# Side-chain replacements in a minibinder against a halobacterial methyltransferase

The target was a methyltransferase family protein from Halobacteria.

Target sequence: MAAETAPTVLDVGCGANKRDPGAIGLDLRAYADVDVVADLDSATGLPFEANRFDEVLAYSVLEHVRDLPQTMAELHRIATPGGTIRGKVPHWRDRNAYVDPTHEQLFDERTFDFWDPTTEHGAMEYFDVEFRVRRARRIRRVQFWKSRPIAFELEVVK

Starting binder sequence: MKEKEFEIEDRGKKKKFKATYFPESETTSIKDKETGESLISGIKFVKSGEDSASIIVFDEIPNLDLLIKLSKESQKKLRKEVLKLIQ

Folding the sequences together gives this model.
């Protein structure tokens, strides 16, 4: 007989409403759907063991971290081998990317390639953790004046 | 110091817990009464909604593995019991 399993999805930067109701919700502020209040920029890392989550959702959050390489390494650690990191970040061409004073860096479709050794940029091997970029492209919009963030999906390779 | 005992059914099995709240530090510890294992030791919970509480993690990283291994329903029930204890 099948038993209910422990949550295998982490939603980082989940805000008041988790994208997956079954996920563990993590945010810097204590909203209703937040299970754990923690800082992605913490030098001590996140309060989870390695290889814990099959999927990590990171929607509109990575642009706020001060140390993106450190955050990417921590997400890599807590995700299972072959697990998925999925989310959205603003594109540098969108006004929202640079007018928001809480943003710490800009993103391009190729930014995540730096963690994927099968790409030109990743072949330089700047980082010790490996992802496979499955998708990194701007969202298509009917309304041409609306922002077009990058939707990304990374596979954890370890 | 405030204490309470409660039961949760997790994946068809009843589990008995004892939660202890220390007002001076505003921390809660939760122990499995039958195994003696600590699910949570010295953790701050804060009310985050009508029936929900968030765990606060700052400079010291707590061990949350035993807690997050409970089913989602069990985690929600446990947080409700903690909320009653701390308020």
């Amino acid at each position: 007989m099948a038993a209910e399993t422990a949550p295998t999805v982490l939603d980082v930067g989940c805000g008041a409403n988790k994208r997956d109701p079954g996920a563990i919700g993590l945010d810097l502020r204590a909203y209703a759907d937040v299970d754990v209040v923690a800082d992605l920029d913490s030098a001590t890392g996140l309060p989870f063991e390695a290889n814990r989550f099959d999927e990590v959702l990171a929607y509109s959050v990575l642009e706020h971290v001060r140390d993106l390489p450190q955050t990417m390494a921590e997400l890599h650690r807590i995700a299972t081998p072959g697990g998925t990191i999925r989310g959205k970040v603003p594109h540098w061409r969108d006004r929202n990317a640079y007018v928001d004073p809480t943003h710490e860096q800009l993103f391009d479709e190729r930014t995540f390639d730096f963690w994927d050794p099968t790409t030109e940029h990743g072949a330089m091997e700047y980082f010790d953790v490996e992802f496979r970029v499955r998708r990194a492209r701007r969202i298509r919009r009917v309304q041409f004046w609306k922002s077009r963030p990058i939707a990304f999906e990374l596979e954890v390779v370890k | 110091m405030k204490e309470k005992e409660f039961e949760i059914e997790d994946r068809g099995k009843k589990k008995k817990f004892k939660a202890t709240y220390f007002p001076e530090s505003e921390t809660t510890s939760i122990k499995d009464k039958e195994t003696g294992e600590s699910l949570i030791s010295g953790i701050k919970f804060v009310k985050s909604g009508e029936d929900s509480a968030s765990i606060i993690v700052f400079d010291e990283i707590p061990n949350l593995d035993l807690l997050i291994k409970l089913s989602k329903e069990s985690q929600k029930k446990l947080r409700k019991e903690v909320l009653k204890l701390i308020q």

All structures and effects on binding were computed, and none was tested by experiment.

1. The first candidate carried p.Arg79Leu in the binder's second helix, where arginine lay against target Asp35, formed a salt bridge with it and hydrogen-bonded to its backbone. With this replacement, the binder was predicted to be far weaker than the starting design, which remained the current lead. No reliable bound arrangement emerged, probably because leucine offered the aspartate neither a positive charge nor a side-chain hydrogen bond.

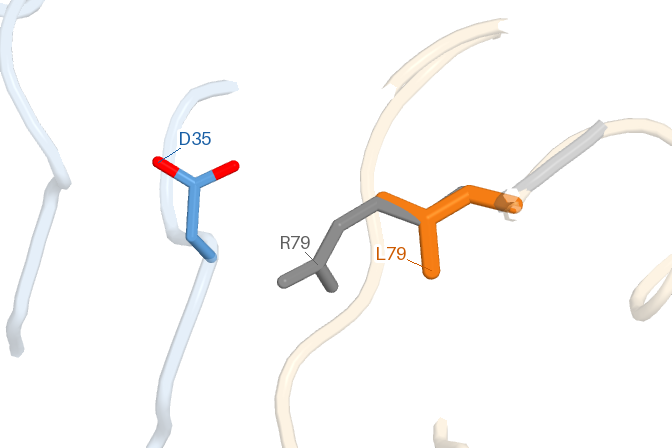
Replacement p.Arg79Leu, overlaid on the earlier pose beside target Asp35, with the old side chain gray, the new one orange and the target blue. Dashes in these pictures mark polar contacts in a single prediction; a bond that most other predictions lack is treated as absent in the text.

2. Replacement p.Lys72Ser changed a second-helix residue that rested on target Gly22. Given this change, the variant was expected to surpass the current lead in binding, and it took over that role. Serine made a backbone-to-backbone hydrogen bond with target Thr5 and also bonded to the backbone of target Gly22. A short polar side chain apparently suited these loops better than a long, flexible one.

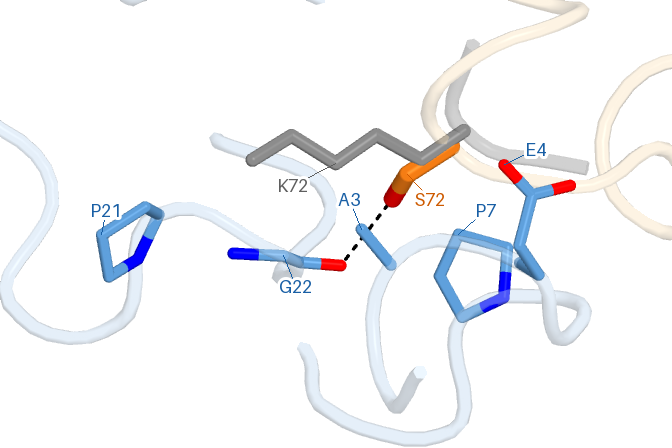
Replacement p.Lys72Ser with target Ala3, Glu4, Pro7, Pro21 and Gly22.

3. Replacement p.Asp59Glu lengthened a binder loop residue that only grazed target Thr44. Relative to the current lead, it made the modeled interaction neither appreciably stronger nor weaker, and it was not kept. Glutamate grazed the same threonine, suggesting that extra reach mattered little at this peripheral position.

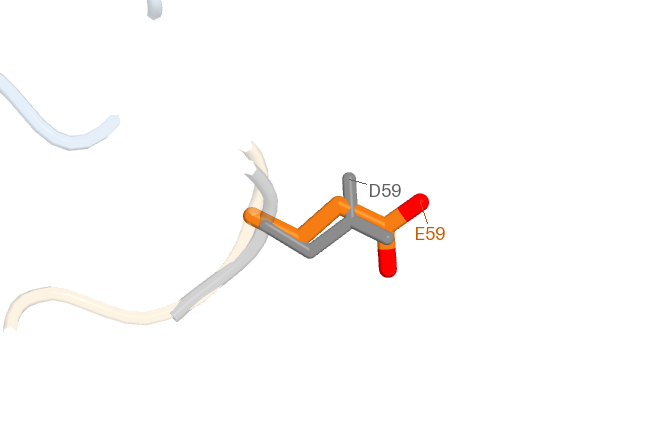
Replacement p.Asp59Glu, with no target residue near enough to draw.

4. Replacement p.Ser71Leu altered a binder loop residue lying against target Glu4 and Thr5. This variant's predicted binding greatly underperformed that of the current lead, so serine stayed. The binder could not be placed with confidence, and leucine may have been too bulky or too nonpolar for this spot.

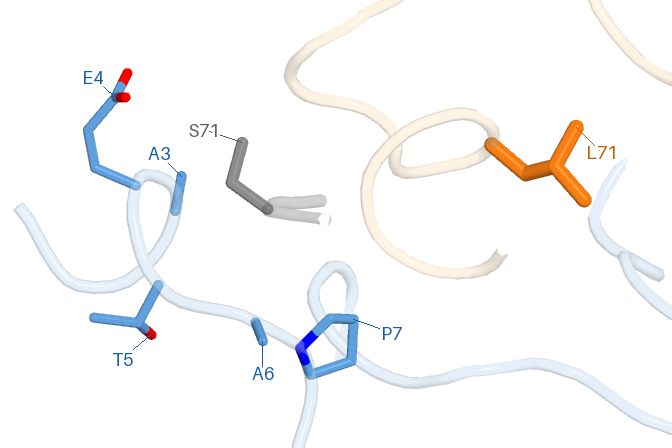
Replacement p.Ser71Leu, overlaid on the earlier pose beside target Ala3 through Pro7.

5. Replacement p.Arg79Lys exchanged the binder arginine that engaged both the charge and the backbone of target Asp35. Carrying lysine, the binder was predicted to be weaker than the current lead and was set aside. The salt bridge survived, and another appeared between binder Asp65 and target Arg52, but the arginine's packing and backbone hydrogen bond were lost. Together with the leucine result, this suggested that charge supplied only part of what arginine's broad guanidinium group provided.

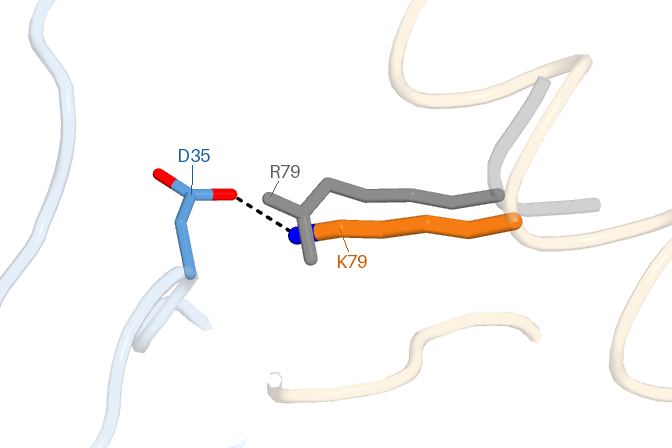
Replacement p.Arg79Lys with target Asp35.

6. The next candidate combined p.Ile61Val + p.Gln75Arg. The binder's loop isoleucine contacted target Thr44, Gly45 and Pro47, while its second-helix glutamine scarcely reached target Pro7 and Ile24. Given both replacements, the variant was expected to bind more tightly, and it became the current lead. Valine kept the contact with target Pro47. Arginine, despite the nearby positive charge of target Lys18, packed against target Ile24 and Asp35, formed a salt bridge with the latter and hydrogen-bonded to the target backbone at Gly22 and Ala23. Among other shifts, binder Gly49 gained a backbone hydrogen bond with target Ala30, while binder Ile68 lost one to target Arg52. The arginine network was a plausible contributor, but this candidate could not separate the two replacements.

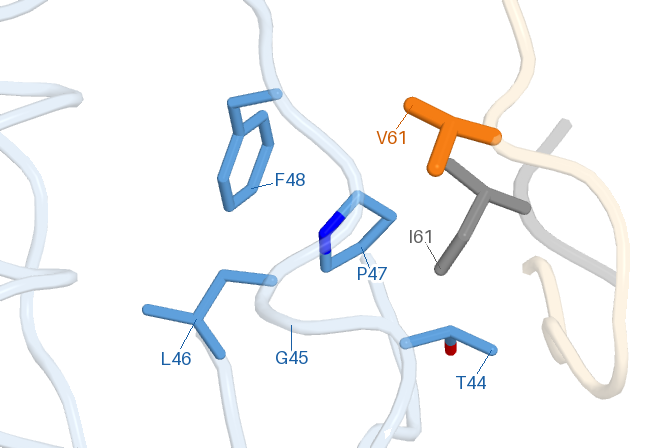
Replacement p.Ile61Val with target Thr44 through Phe48.

7. Replacement p.Ser72Pro removed a binder serine that by now hydrogen-bonded to target Lys18 and the backbone of target Pro21, while resting on target Gly22. Relative to the current lead, it weakened the computed interaction and was dropped. Proline touched target Pro21 and Gly22 without hydrogen bonding. Lysine had also offered only packing, so serine's advantage probably lay in its polar contacts.

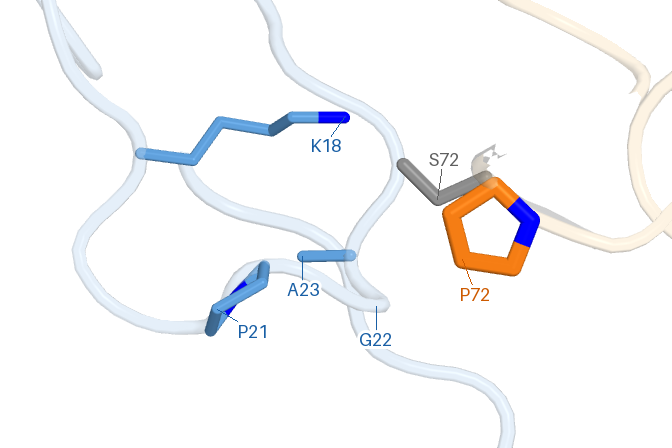
Replacement p.Ser72Pro with target Lys18, Pro21, Gly22 and Ala23.

8. Replacement p.Arg75Val changed the binder residue that linked target Gly22, Ala23, Ile24 and Asp35. In predicted binding, the variant underperformed the current lead by a wide margin, and arginine was retained. Valine merely brushed target Asp35, and new bonds from binder Ser72 and Arg79 to the target backbone evidently did not compensate. Like the earlier glutamine, valine seemed to lack the reach and charge this site favored.

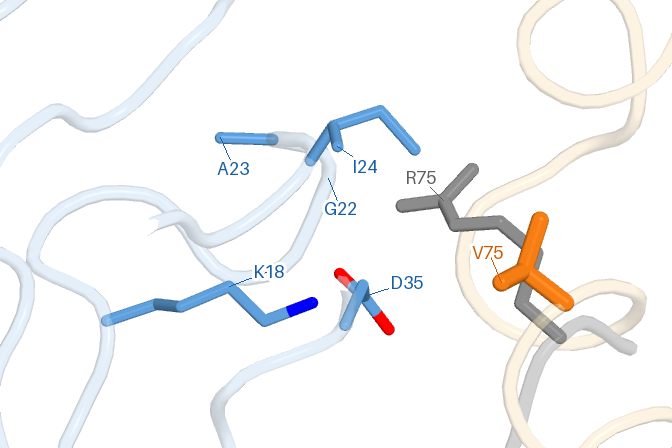
Replacement p.Arg75Val with target Lys18, Gly22, Ala23, Ile24 and Asp35.

9. Replacement p.Ser54Pro lay in the binder's sixth strand, where serine hydrogen-bonded to the backbone of target Val34. Carrying proline, the binder was modeled as far weaker than the current lead and was discarded. No dependable complex was obtained. Proline, having neither a hydroxyl nor a backbone amide hydrogen, probably removed that bond and disturbed the strand that paired with the target.

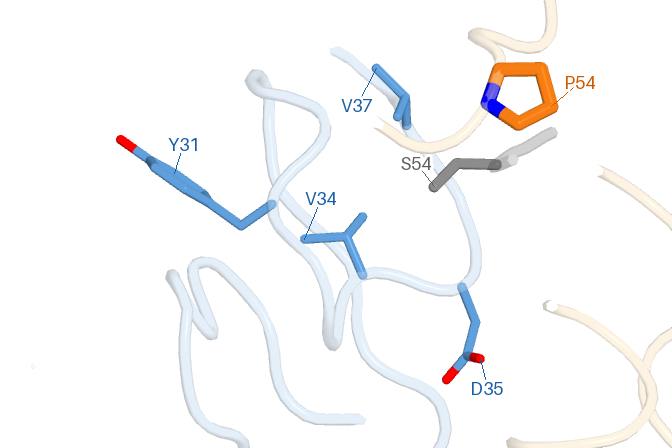
Replacement p.Ser54Pro with target Tyr31, Val34, Asp35 and Val37.

10. Replacement p.Ile68Ala shortened a side chain in the binder's first helix that nestled against target Ile24 and Phe48. Given alanine, the variant was expected to fall far short of the current lead in binding, so isoleucine remained. The binder's position on the target became uncertain. A methyl group was presumably too small to cover this hydrophobic patch.

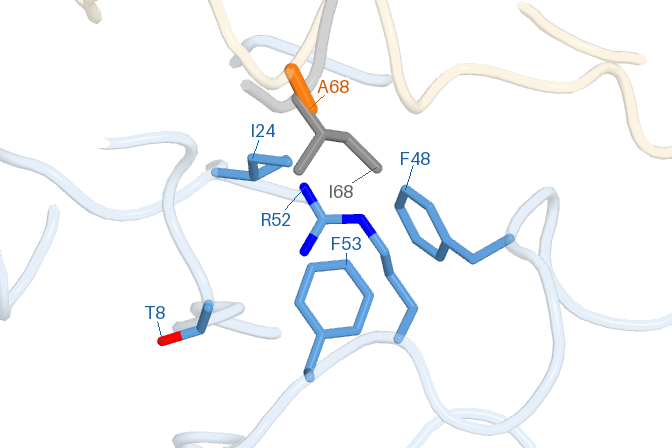
Replacement p.Ile68Ala with target Thr8, Ile24, Phe48, Arg52 and Phe53.

11. Replacement p.Ser54Val again changed the binder serine bonded to the backbone of target Val34. Relative to the current lead, it made the predicted interaction much weaker and was not adopted. Valine touched target Ala30 and Val34 through Val37, but serine's hydrogen bond disappeared, as did the backbone bonds from binder Gly49 to target Ala30 and from binder Ile55 to target Asp35. Alongside the proline result, this suggested that close strand pairing needed a small polar residue here, and that wider packing was no substitute.

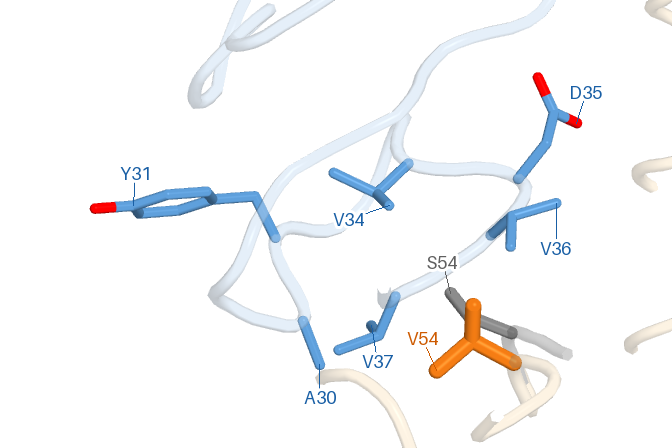
Replacement p.Ser54Val with target Ala30, Tyr31 and Val34 through Val37.

12. Replacement p.Val46Pro affected the binder's fifth strand, where valine made only glancing contact with target Ala30 and Val37. The variant's computed binding lagged far behind that of the current lead, which stood. Modeling gave no trustworthy placement. Losing such light contacts hardly explained the result, and proline may instead have disrupted the binder's own sheet.

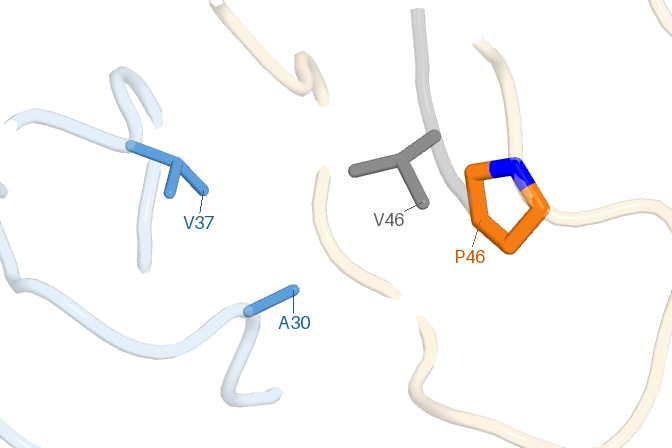
Replacement p.Val46Pro with target Ala30 and Val37.

13. Replacement p.Ile55Leu altered a sixth-strand residue that touched target Val36 and paired its backbone with target Asp35 and Val37. Carrying leucine, the binder was predicted to be about as strong as the current lead, and isoleucine stayed. The pairing persisted, and binder Val57 took over the contact with target Val36, although binder Gly49 and Ile56 lost contacts. The backbone at this position seemed to matter more than side-chain branching.

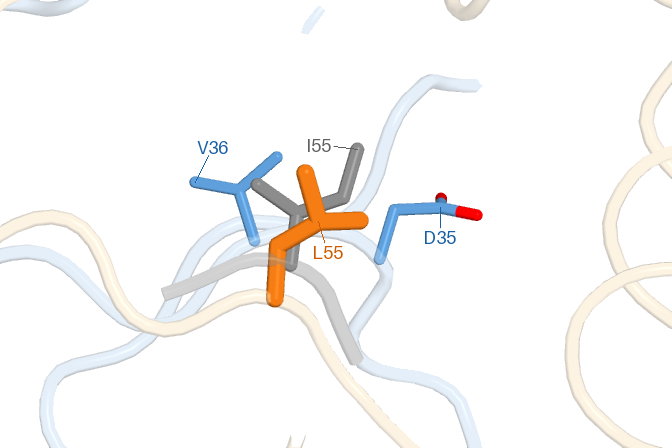
Replacement p.Ile55Leu with target Asp35 and Val36.

14. Replacement p.Ile56Tyr changed a binder loop residue resting on target Val37. Given tyrosine, the variant was expected to surpass the current lead in binding and was carried forward. Tyrosine rested on the same valine, while binder Ile55 lost its packing with target Val36 and binder Asp65 its salt bridge with target Arg52. The ring may have covered the valine better, but the contacts did not explain the gain.

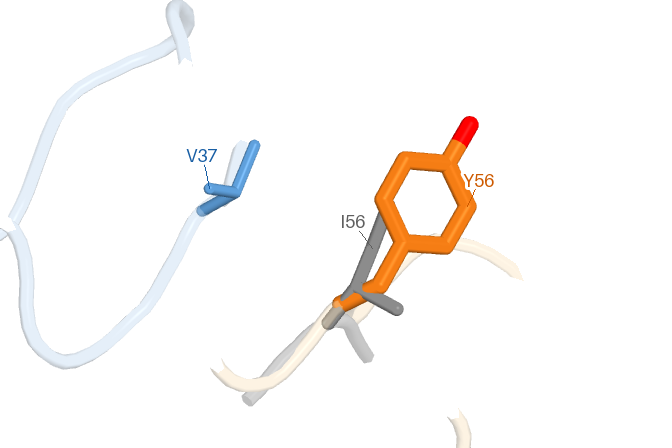
Replacement p.Ile56Tyr with target Val37.

15. Replacement p.Phe58Gly removed a binder loop side chain that lay across target Leu28, Val37 and Ala38. The variant outperformed the current lead in predicted binding and replaced it. Glycine only skimmed target Ser42 and Thr44, but binder Val57 now reached target Ala38, and binder Lys13 formed a salt bridge with target Glu4. Less bulk and a freer backbone may have let the loop settle more favorably.

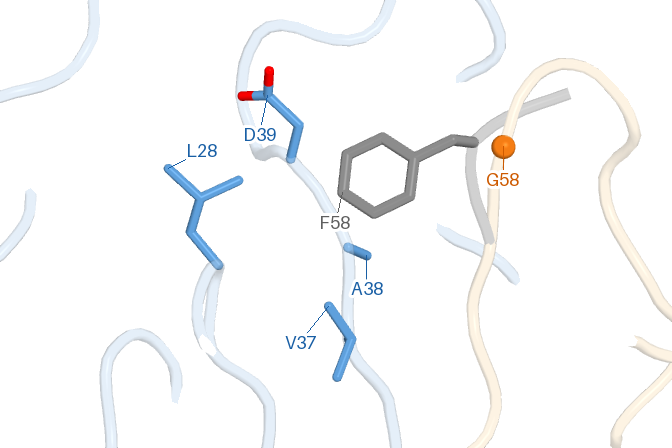
Replacement p.Phe58Gly with target Leu28, Val37, Ala38 and Asp39.

The best design overall carried p.Ile56Tyr + p.Phe58Gly + p.Ile61Val + p.Lys72Ser + p.Gln75Arg and was predicted to bind far better than the starting design, with a confidently modeled interface.

Final binder sequence: MKEKEFEIEDRGKKKKFKATYFPESETTSIKDKETGESLISGIKFVKSGEDSASIYVGDEVPNLDLLIKLSSESRKKLRKEVLKLIQ

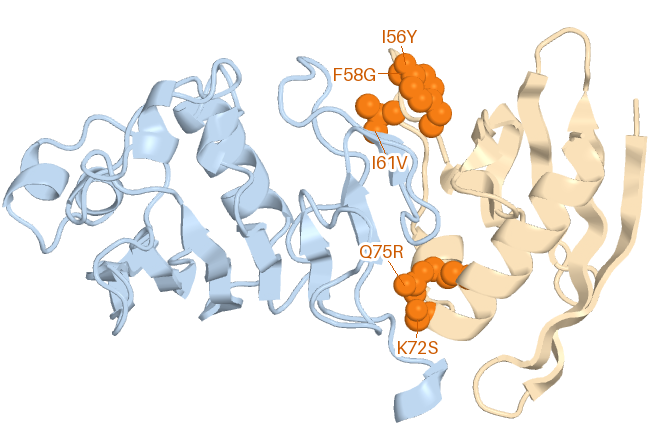
The final complex, with the target pale blue, the binder pale orange and side chains that differ from the start as orange spheres.

The predictions favored a binder that paired its backbone at positions 55 and 57 with target Asp35 and Val37, supported by a small hydrogen-bonding serine at binder position 54. They favored arginines at binder positions 75 and 79, which both formed salt bridges with target Asp35 and bonded to nearby backbone, with Arg79 also reaching target Asp33 in the final model. Elsewhere on the binder, they preferred a bulky hydrophobic residue at 68 against target Ile24 and Phe48, serine at 72 beside target Lys18 and Pro21, tyrosine at 56 on target Val37, and glycine at 58. Nonpolar binder residues 57, 61, 62 and 64 gathered around target Pro47.

The predictions disfavored proline at binder positions 46, 54 and 72, larger hydrophobic residues in place of binder Ser54 or Ser71, shortening binder Ile68, and giving up either arginine, even for lysine at position 79.